Side-chain edits at the interface of a minibinder with a PqqD family protein

A tyrosine on one of the target's strands is the most distinctive residue of this site: in the starting complex, several binder side chains gather around it, and its backbone forms a hydrogen bond with a binder strand. The target is a PqqD family protein from Bacillaceae, and the binder is a 69-residue minibinder.

Target sequence: MNVKYVQRDQCEATQLEDEWVILDTHLYTITKLNEVGGFCWSLLTQPRSLDMLVQAVTDKYNAKSSIETVQQDVENFLSDLISYGLLEHAS

Starting binder sequence: MLLEEIKELAKELENYGFELYSLSEDPDGYIVFIAKKIDPKEPDINLRAESLEELIIIIKIVIDYLKRQ

This is the structural model for those sequences.
Amino acid sequence: MNVKYVQRDQCEATQLEDEWVILDTHLYTITKLNEVGGFCWSLLTQPRSLDMLVQAVTDKYNAKSSIETVQQDVENFLSDLISYGLLEHAS
Amino acid sequence: MLLEEIKELAKELENYGFELYSLSEDPDGYIVFIAKKIDPKEPDINLRAESLEELIIIIKIVIDYLKRQ
């Protein structure tokens, strides 16, 4: 099953220089994202798979890192945001 | 003066129905700011920050959101 992720409703994003701050408007909690995390967050207004996000990160940042390293970082990002309740699985 | 600024922001939150409940440090060293909604059916503000400077920024983000509602 190719799992997709999407932003949960009722979150507000604010960009501060090279950081992103996500306010959960149900719980009034704050999550900080670095620049790459914020970029991924912005793409997750629509359902995206891990592979789509990895490709987008690689394309945008001209990364010299291995695709395995980028994939692991994106996987960790997605797992963290799921656990915080900021993302949900989509079919 | 950082604490005084936080107190002023907490007073501004009263305009949106929140009353400062606590400003504390949790076991991991994070600063925790809780402002309780006067209407008990609504969620409280519960923020964690690594510093007082960061907390001020976060409270301002919450206030800006509340202003847009």

That tyrosine, target Tyr28, meets binder Phe18, Pro43, Ile45, Tyr65 and Leu66. Along the binder's second helix, Ile58, Ile61 and Val62 rest on target Ile30, Val21 and Leu23, respectively, while Glu54 and Arg68 form salt bridges with target Lys32 and Glu12. All structures and outcomes here are computed predictions, untested by experiment. Each round edits the reference, meaning the best design so far, initially the starting binder.

Round 1. Against the reference, V62A is predicted to bind worse. Binder Val62 lies against target Leu23, whereas the alanine variant cannot be placed reliably on the target. Removing two methyl groups probably leaves this hydrophobic contact underfilled. The edit is dropped.

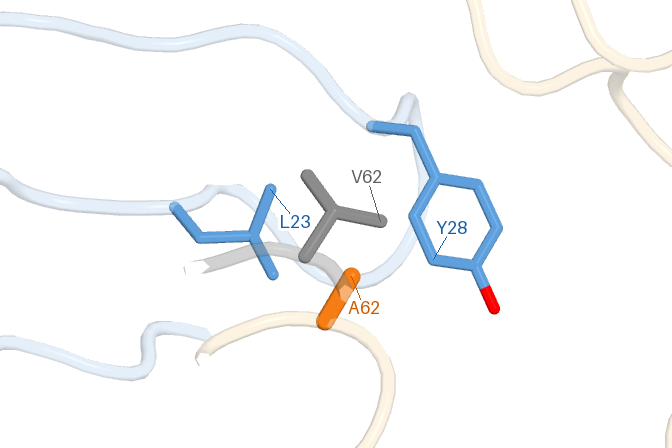
V62A beside target Leu23 and Tyr28, with the old side chain in gray, the new one in orange and target residues in blue. Throughout, dashed lines are the polar contacts of just the one model drawn; the text follows the consensus of the predictions, so the two can differ.

Round 2. The binder with F18Y/I45R is predicted to underperform the reference. Phe18 and Ile45, on the binder's first and third strands, both contact target Tyr28, and the edited binder has no well-defined position. Adding a hydroxyl and a charge may disturb this nonpolar cluster, though their effects cannot be separated. Neither is kept.

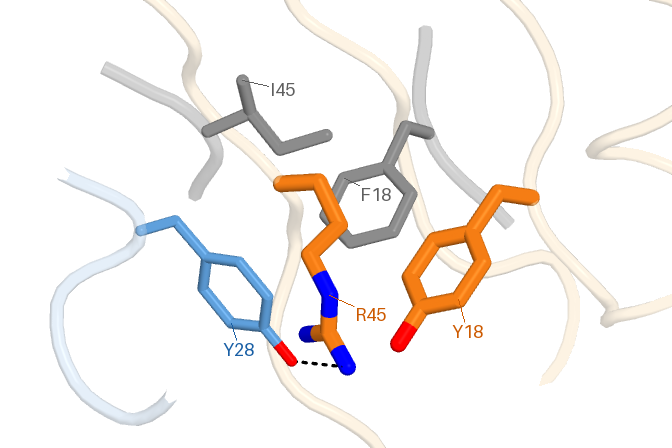
F18Y/I45R with target Tyr28.

Round 3. Following V62Y/Y65N, the complex shows impaired predicted binding. In the reference, binder Tyr65 spans target Glu12, Leu23, Thr25 and Tyr28, and Val62 shares the Leu23 contact. The variant gives no trustworthy arrangement to inspect. Asparagine may cover too little of that surface, tyrosine may crowd position 62, or both. The reference stands.

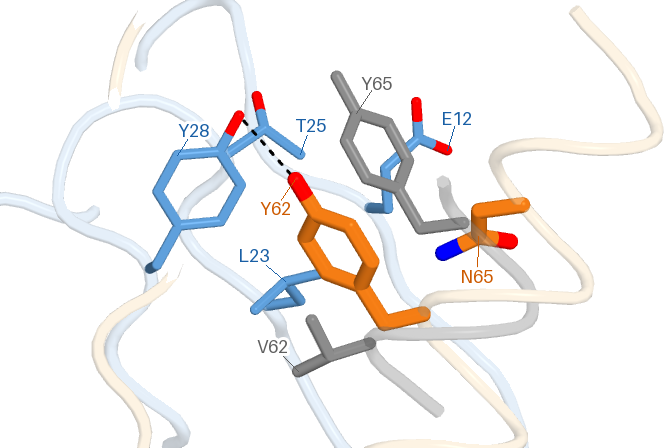
V62Y/Y65N with target Glu12, Leu23, Thr25 and Tyr28.

Round 4. Compared with the reference, N46D is computed to be about equivalent. Asn46, on the binder's third strand, makes the backbone hydrogen bond to target Tyr28, while aspartate only grazes that residue. The contacts do not explain why this costs so little. Asparagine stays.

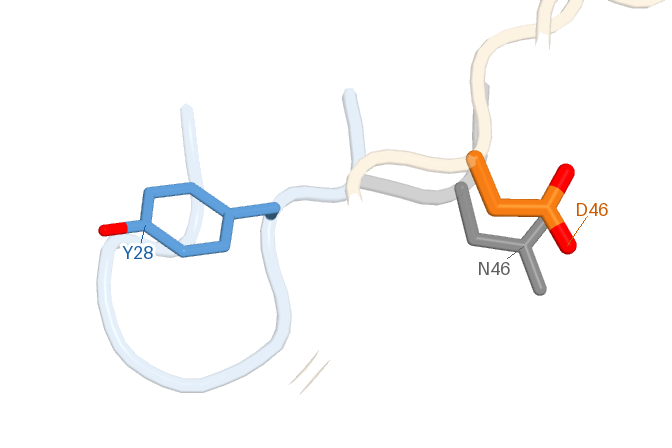
N46D with target Tyr28.

Round 5. The binder with D44A/N46L is expected to bind less well than the reference. Binder loop residue Asp44 originally just brushes target Leu27 and Tyr28, and Asn46 supplies the backbone bond. With both polar side chains made nonpolar, the binding geometry becomes uncertain. The loop or strand may be perturbed, but neither edit can be singled out, and both are discarded.

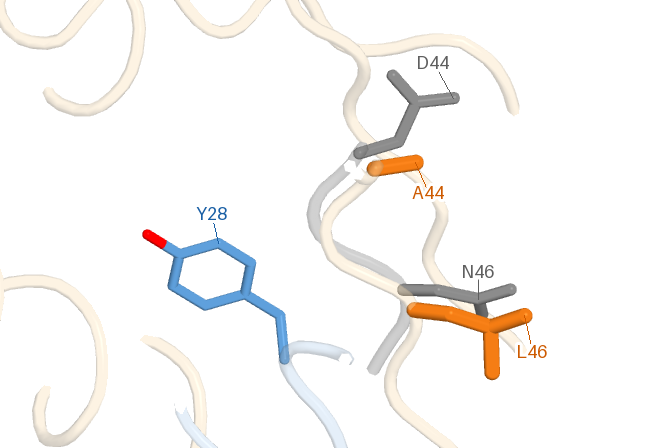
D44A/N46L with target Tyr28.

Round 6. Against the reference, K7Y/V62M is predicted to bind better. Position 7, on the binder's first helix, makes no persistent target contact with either side chain. Met62 keeps valine's contact with target Leu23 and also reaches Tyr28, while binder Leu47 gains a contact with target Ile30. A longer, flexible side chain plausibly fills this space more completely, although the methionine is not tested alone. Both edits enter the reference.

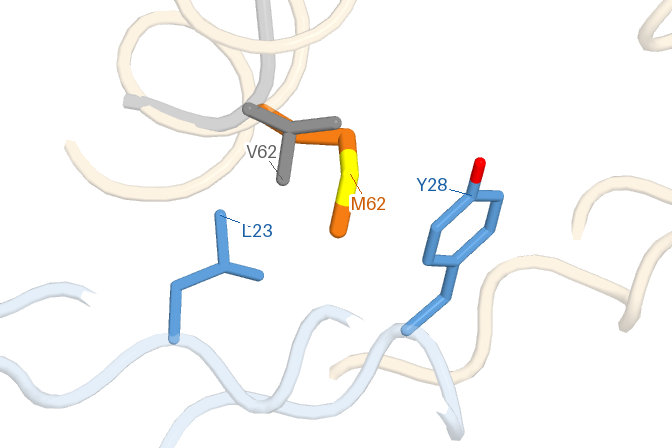
V62M with target Leu23 and Tyr28.

Round 7. The binder with Y21Q/N46T is predicted to outbind the reference. Binder position 21, on the first strand, has no lasting target contact before or after, and Thr46 makes the same backbone bond to target Tyr28 as asparagine. The contacts therefore leave the gain unexplained. Threonine's preference for strands may help, but Gln21 could also contribute. Both are carried forward.

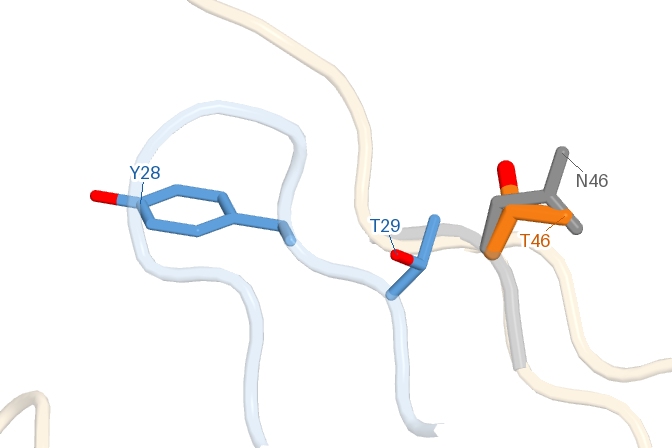
N46T with target Tyr28 and Thr29.

Round 8. Following L2K/D44N, the complex shows weaker modelled binding. Binder position 2, on the first helix, engages the target in neither form, and Asn44 skims target Leu27 and Tyr28 as aspartate does. No contact change accounts for the loss, and the pair is dropped.

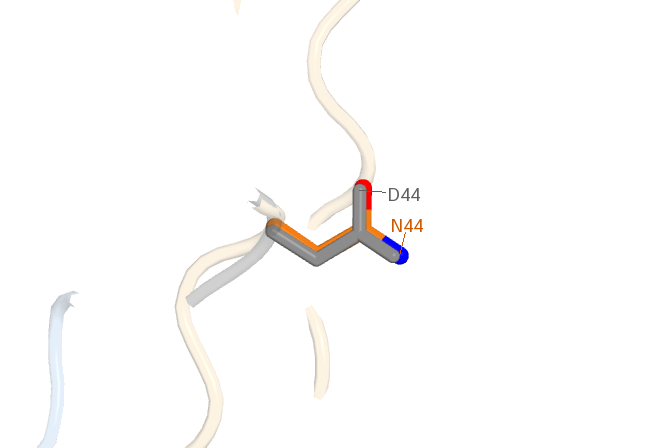
D44N, with no target residue near enough to be drawn.

Round 9. Relative to the reference, I58F is predicted to bind far better. Isoleucine at this second-helix position contacts target Ile30, whereas phenylalanine covers both Ile30 and Val21. Because the edit is made alone, the gain belongs to it, most likely through the broad ring burying more of the hydrophobic strand surface. Phe58 joins the reference.

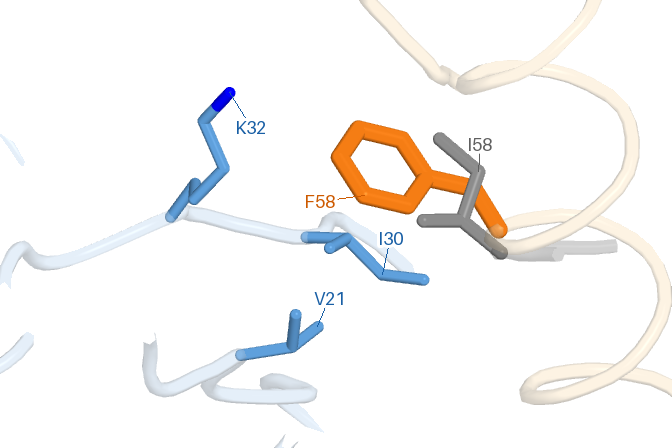
I58F with target Val21, Ile30 and Lys32.

Round 10. The binder with F58Y/I61T is predicted to fall far short of the reference. Binder Phe58 and Ile61 each contact target Val21 and Ile30. Tyr58 retains both contacts, but Thr61 retains only Ile30. Each edit brings a hydroxyl to a nonpolar patch, where shedding water is costly, and threonine is also smaller than isoleucine. Either could drive the loss, and neither is kept.

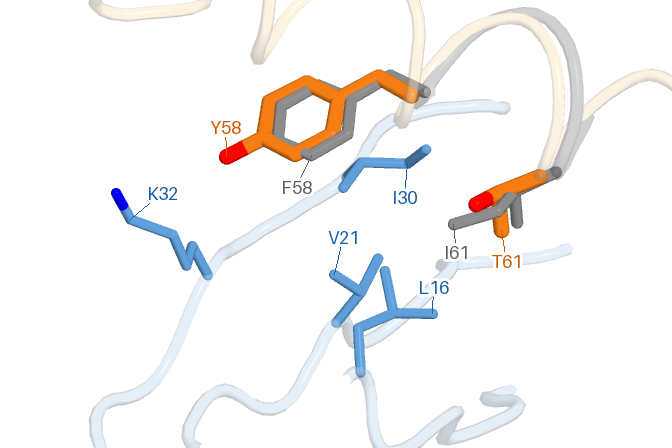
F58Y/I61T with target Leu16, Val21, Ile30 and Lys32.

Round 11. Following D44I/F58V, the complex shows severely impaired predicted binding. Binder position 44 remains marginal to target Leu27 and Tyr28, while Val58 holds target Ile30 but loses Val21. A salt bridge from binder Glu50 to target Lys32 also disappears, although binder Leu66 settles against Tyr28. Given round 9, removal of the ring is the likelier cause, but Ile44 may play a part. The reference is unchanged.

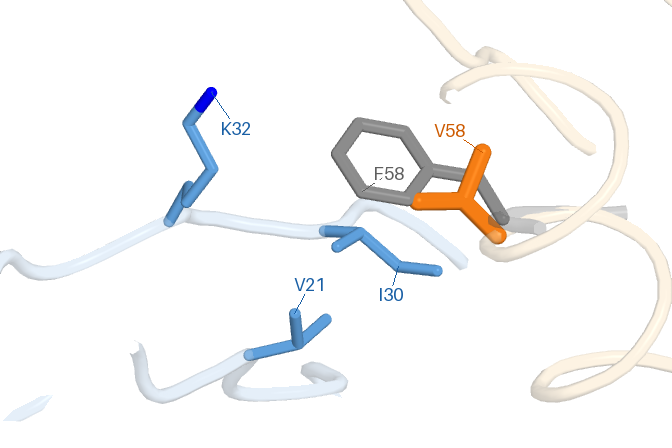
F58V with target Val21, Ile30 and Lys32.

Round 12. Against the reference, P43A is computed to bind about equally well. Pro43, in a binder loop, contacts target Leu27 and Tyr28, and alanine reaches only Leu27. Binder Tyr65 also loses its Tyr28 contact. The other side chains around that tyrosine may make these two contacts dispensable. Proline is retained.

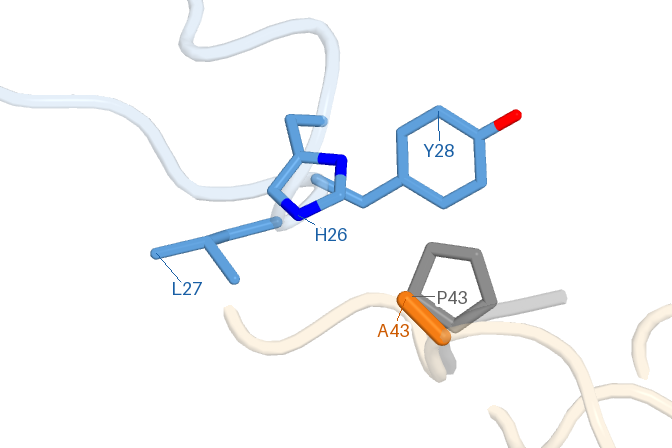
P43A with target His26, Leu27 and Tyr28.

Round 13. The binder with L66F is predicted to roughly match the reference. Leu66, near the end of the binder's second helix, now has only a glancing contact with target Tyr28. Phenylalanine lies firmly against it, but binder Tyr65 loses its own contact there, so the changes may cancel. The edit is not adopted.

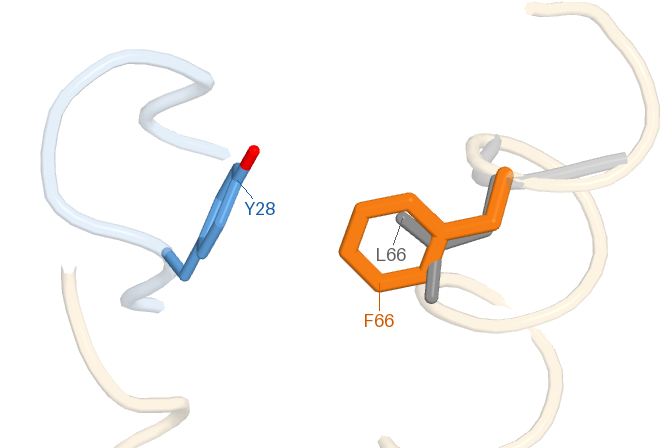
L66F with target Tyr28.

Round 14. Following L47I/E54K, the complex shows poorer predicted binding. On the binder's third strand, Ile47 preserves leucine's contact with target Ile30. On the second helix, Glu54 rests against target Lys32 and pairs with its charge; Lys54 instead bridges to target Glu19 and puts a positive charge near Lys32. Binder Phe58 gains contact with Lys32, and Tyr65 loses Tyr28. The charge reversal is the probable cause, though it is not isolated here. Both edits are dropped.

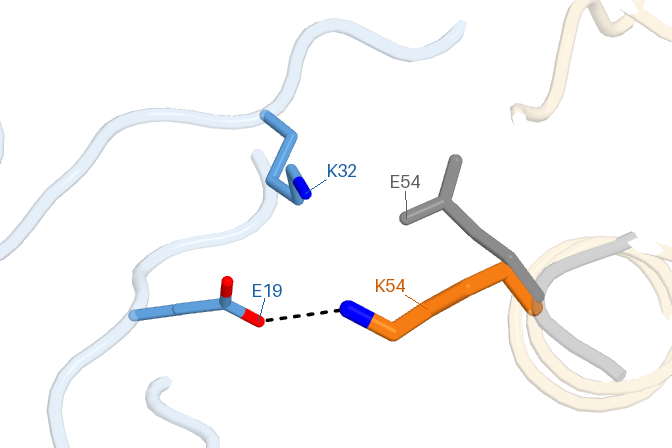
E54K with target Glu19 and Lys32.

Round 15. Compared with the reference, E54R is expected to bind worse. Like lysine, binder Arg54 trades the salt bridge with target Lys32 for one with Glu19 and sits close to the like charge of Lys32. Binder Tyr65 again loses target Tyr28, but that loss is tolerated in rounds 12 and 13. This single edit thus suggests that pairing with Glu19 does not repay turning an attraction to Lys32 into a repulsion. Glutamate stays.

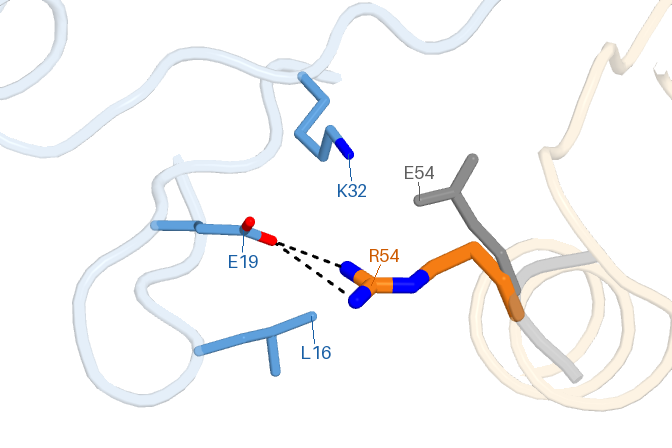
E54R with target Leu16, Glu19 and Lys32.

Round 16. The binder with S51N is predicted to be on a par with the reference. Neither serine nor asparagine at this binder loop position contacts the target consistently, which fits a neutral exchange of small polar residues. The edit is not carried forward.

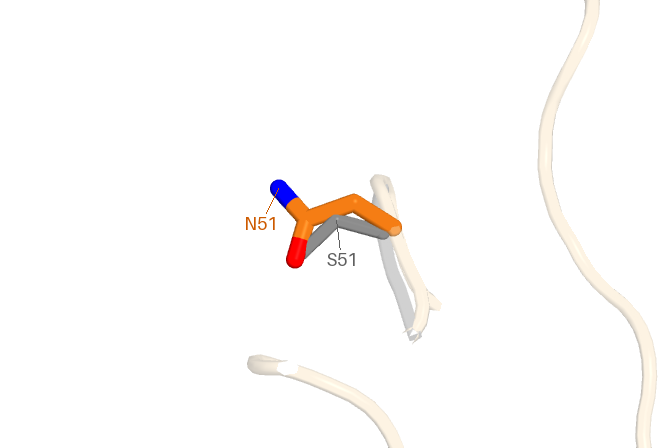
S51N, with no target residue within drawing range.

The best design is the one from round 9, which carries K7Y/Y21Q/N46T/I58F/V62M. It is predicted to bind far better than the starting binder, and its interface is modelled with confidence.

Final binder sequence: MLLEEIYELAKELENYGFELQSLSEDPDGYIVFIAKKIDPKEPDITLRAESLEELIIFIKIMIDYLKRQ

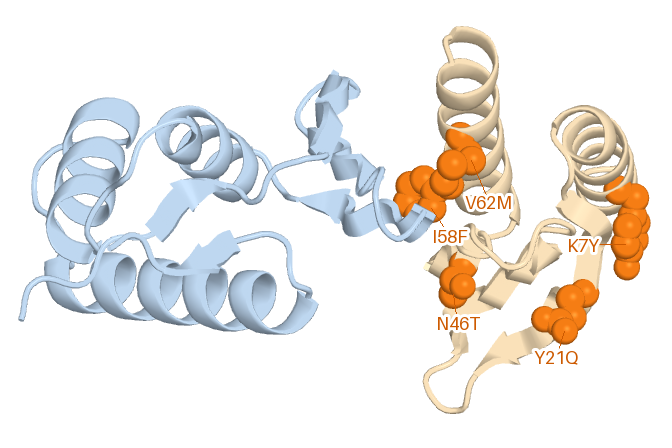
The whole final complex, with the target in pale blue, the binder in pale orange and side chains that differ from the start as orange spheres.

The predictions favor a binder that covers target Val21, Leu23 and Ile30 with large nonpolar side chains. Phenylalanine at binder position 58 has the clearest support, accompanied by Ile61, Leu47 and a long, flexible Met62, whose benefit is seen only in a paired edit. Around target Tyr28, the favored design keeps binder Phe18, Ile45 and the broad ring of Tyr65, with strand-forming Thr46 supplying a backbone hydrogen bond. Complementary charges flank this core: binder Glu50 and Glu54 face target Lys32, and binder Arg68 faces target Glu12.

The predictions disfavor shrinking binder position 62 or placing a positive charge at 54. Paired edits also argue against a small residue at 58, added hydroxyls at 58 and 61, and more polar replacements at 18, 45 and 65, without establishing the cost of each. The edits tried at positions 43, 51 and 66 make little difference to predicted binding.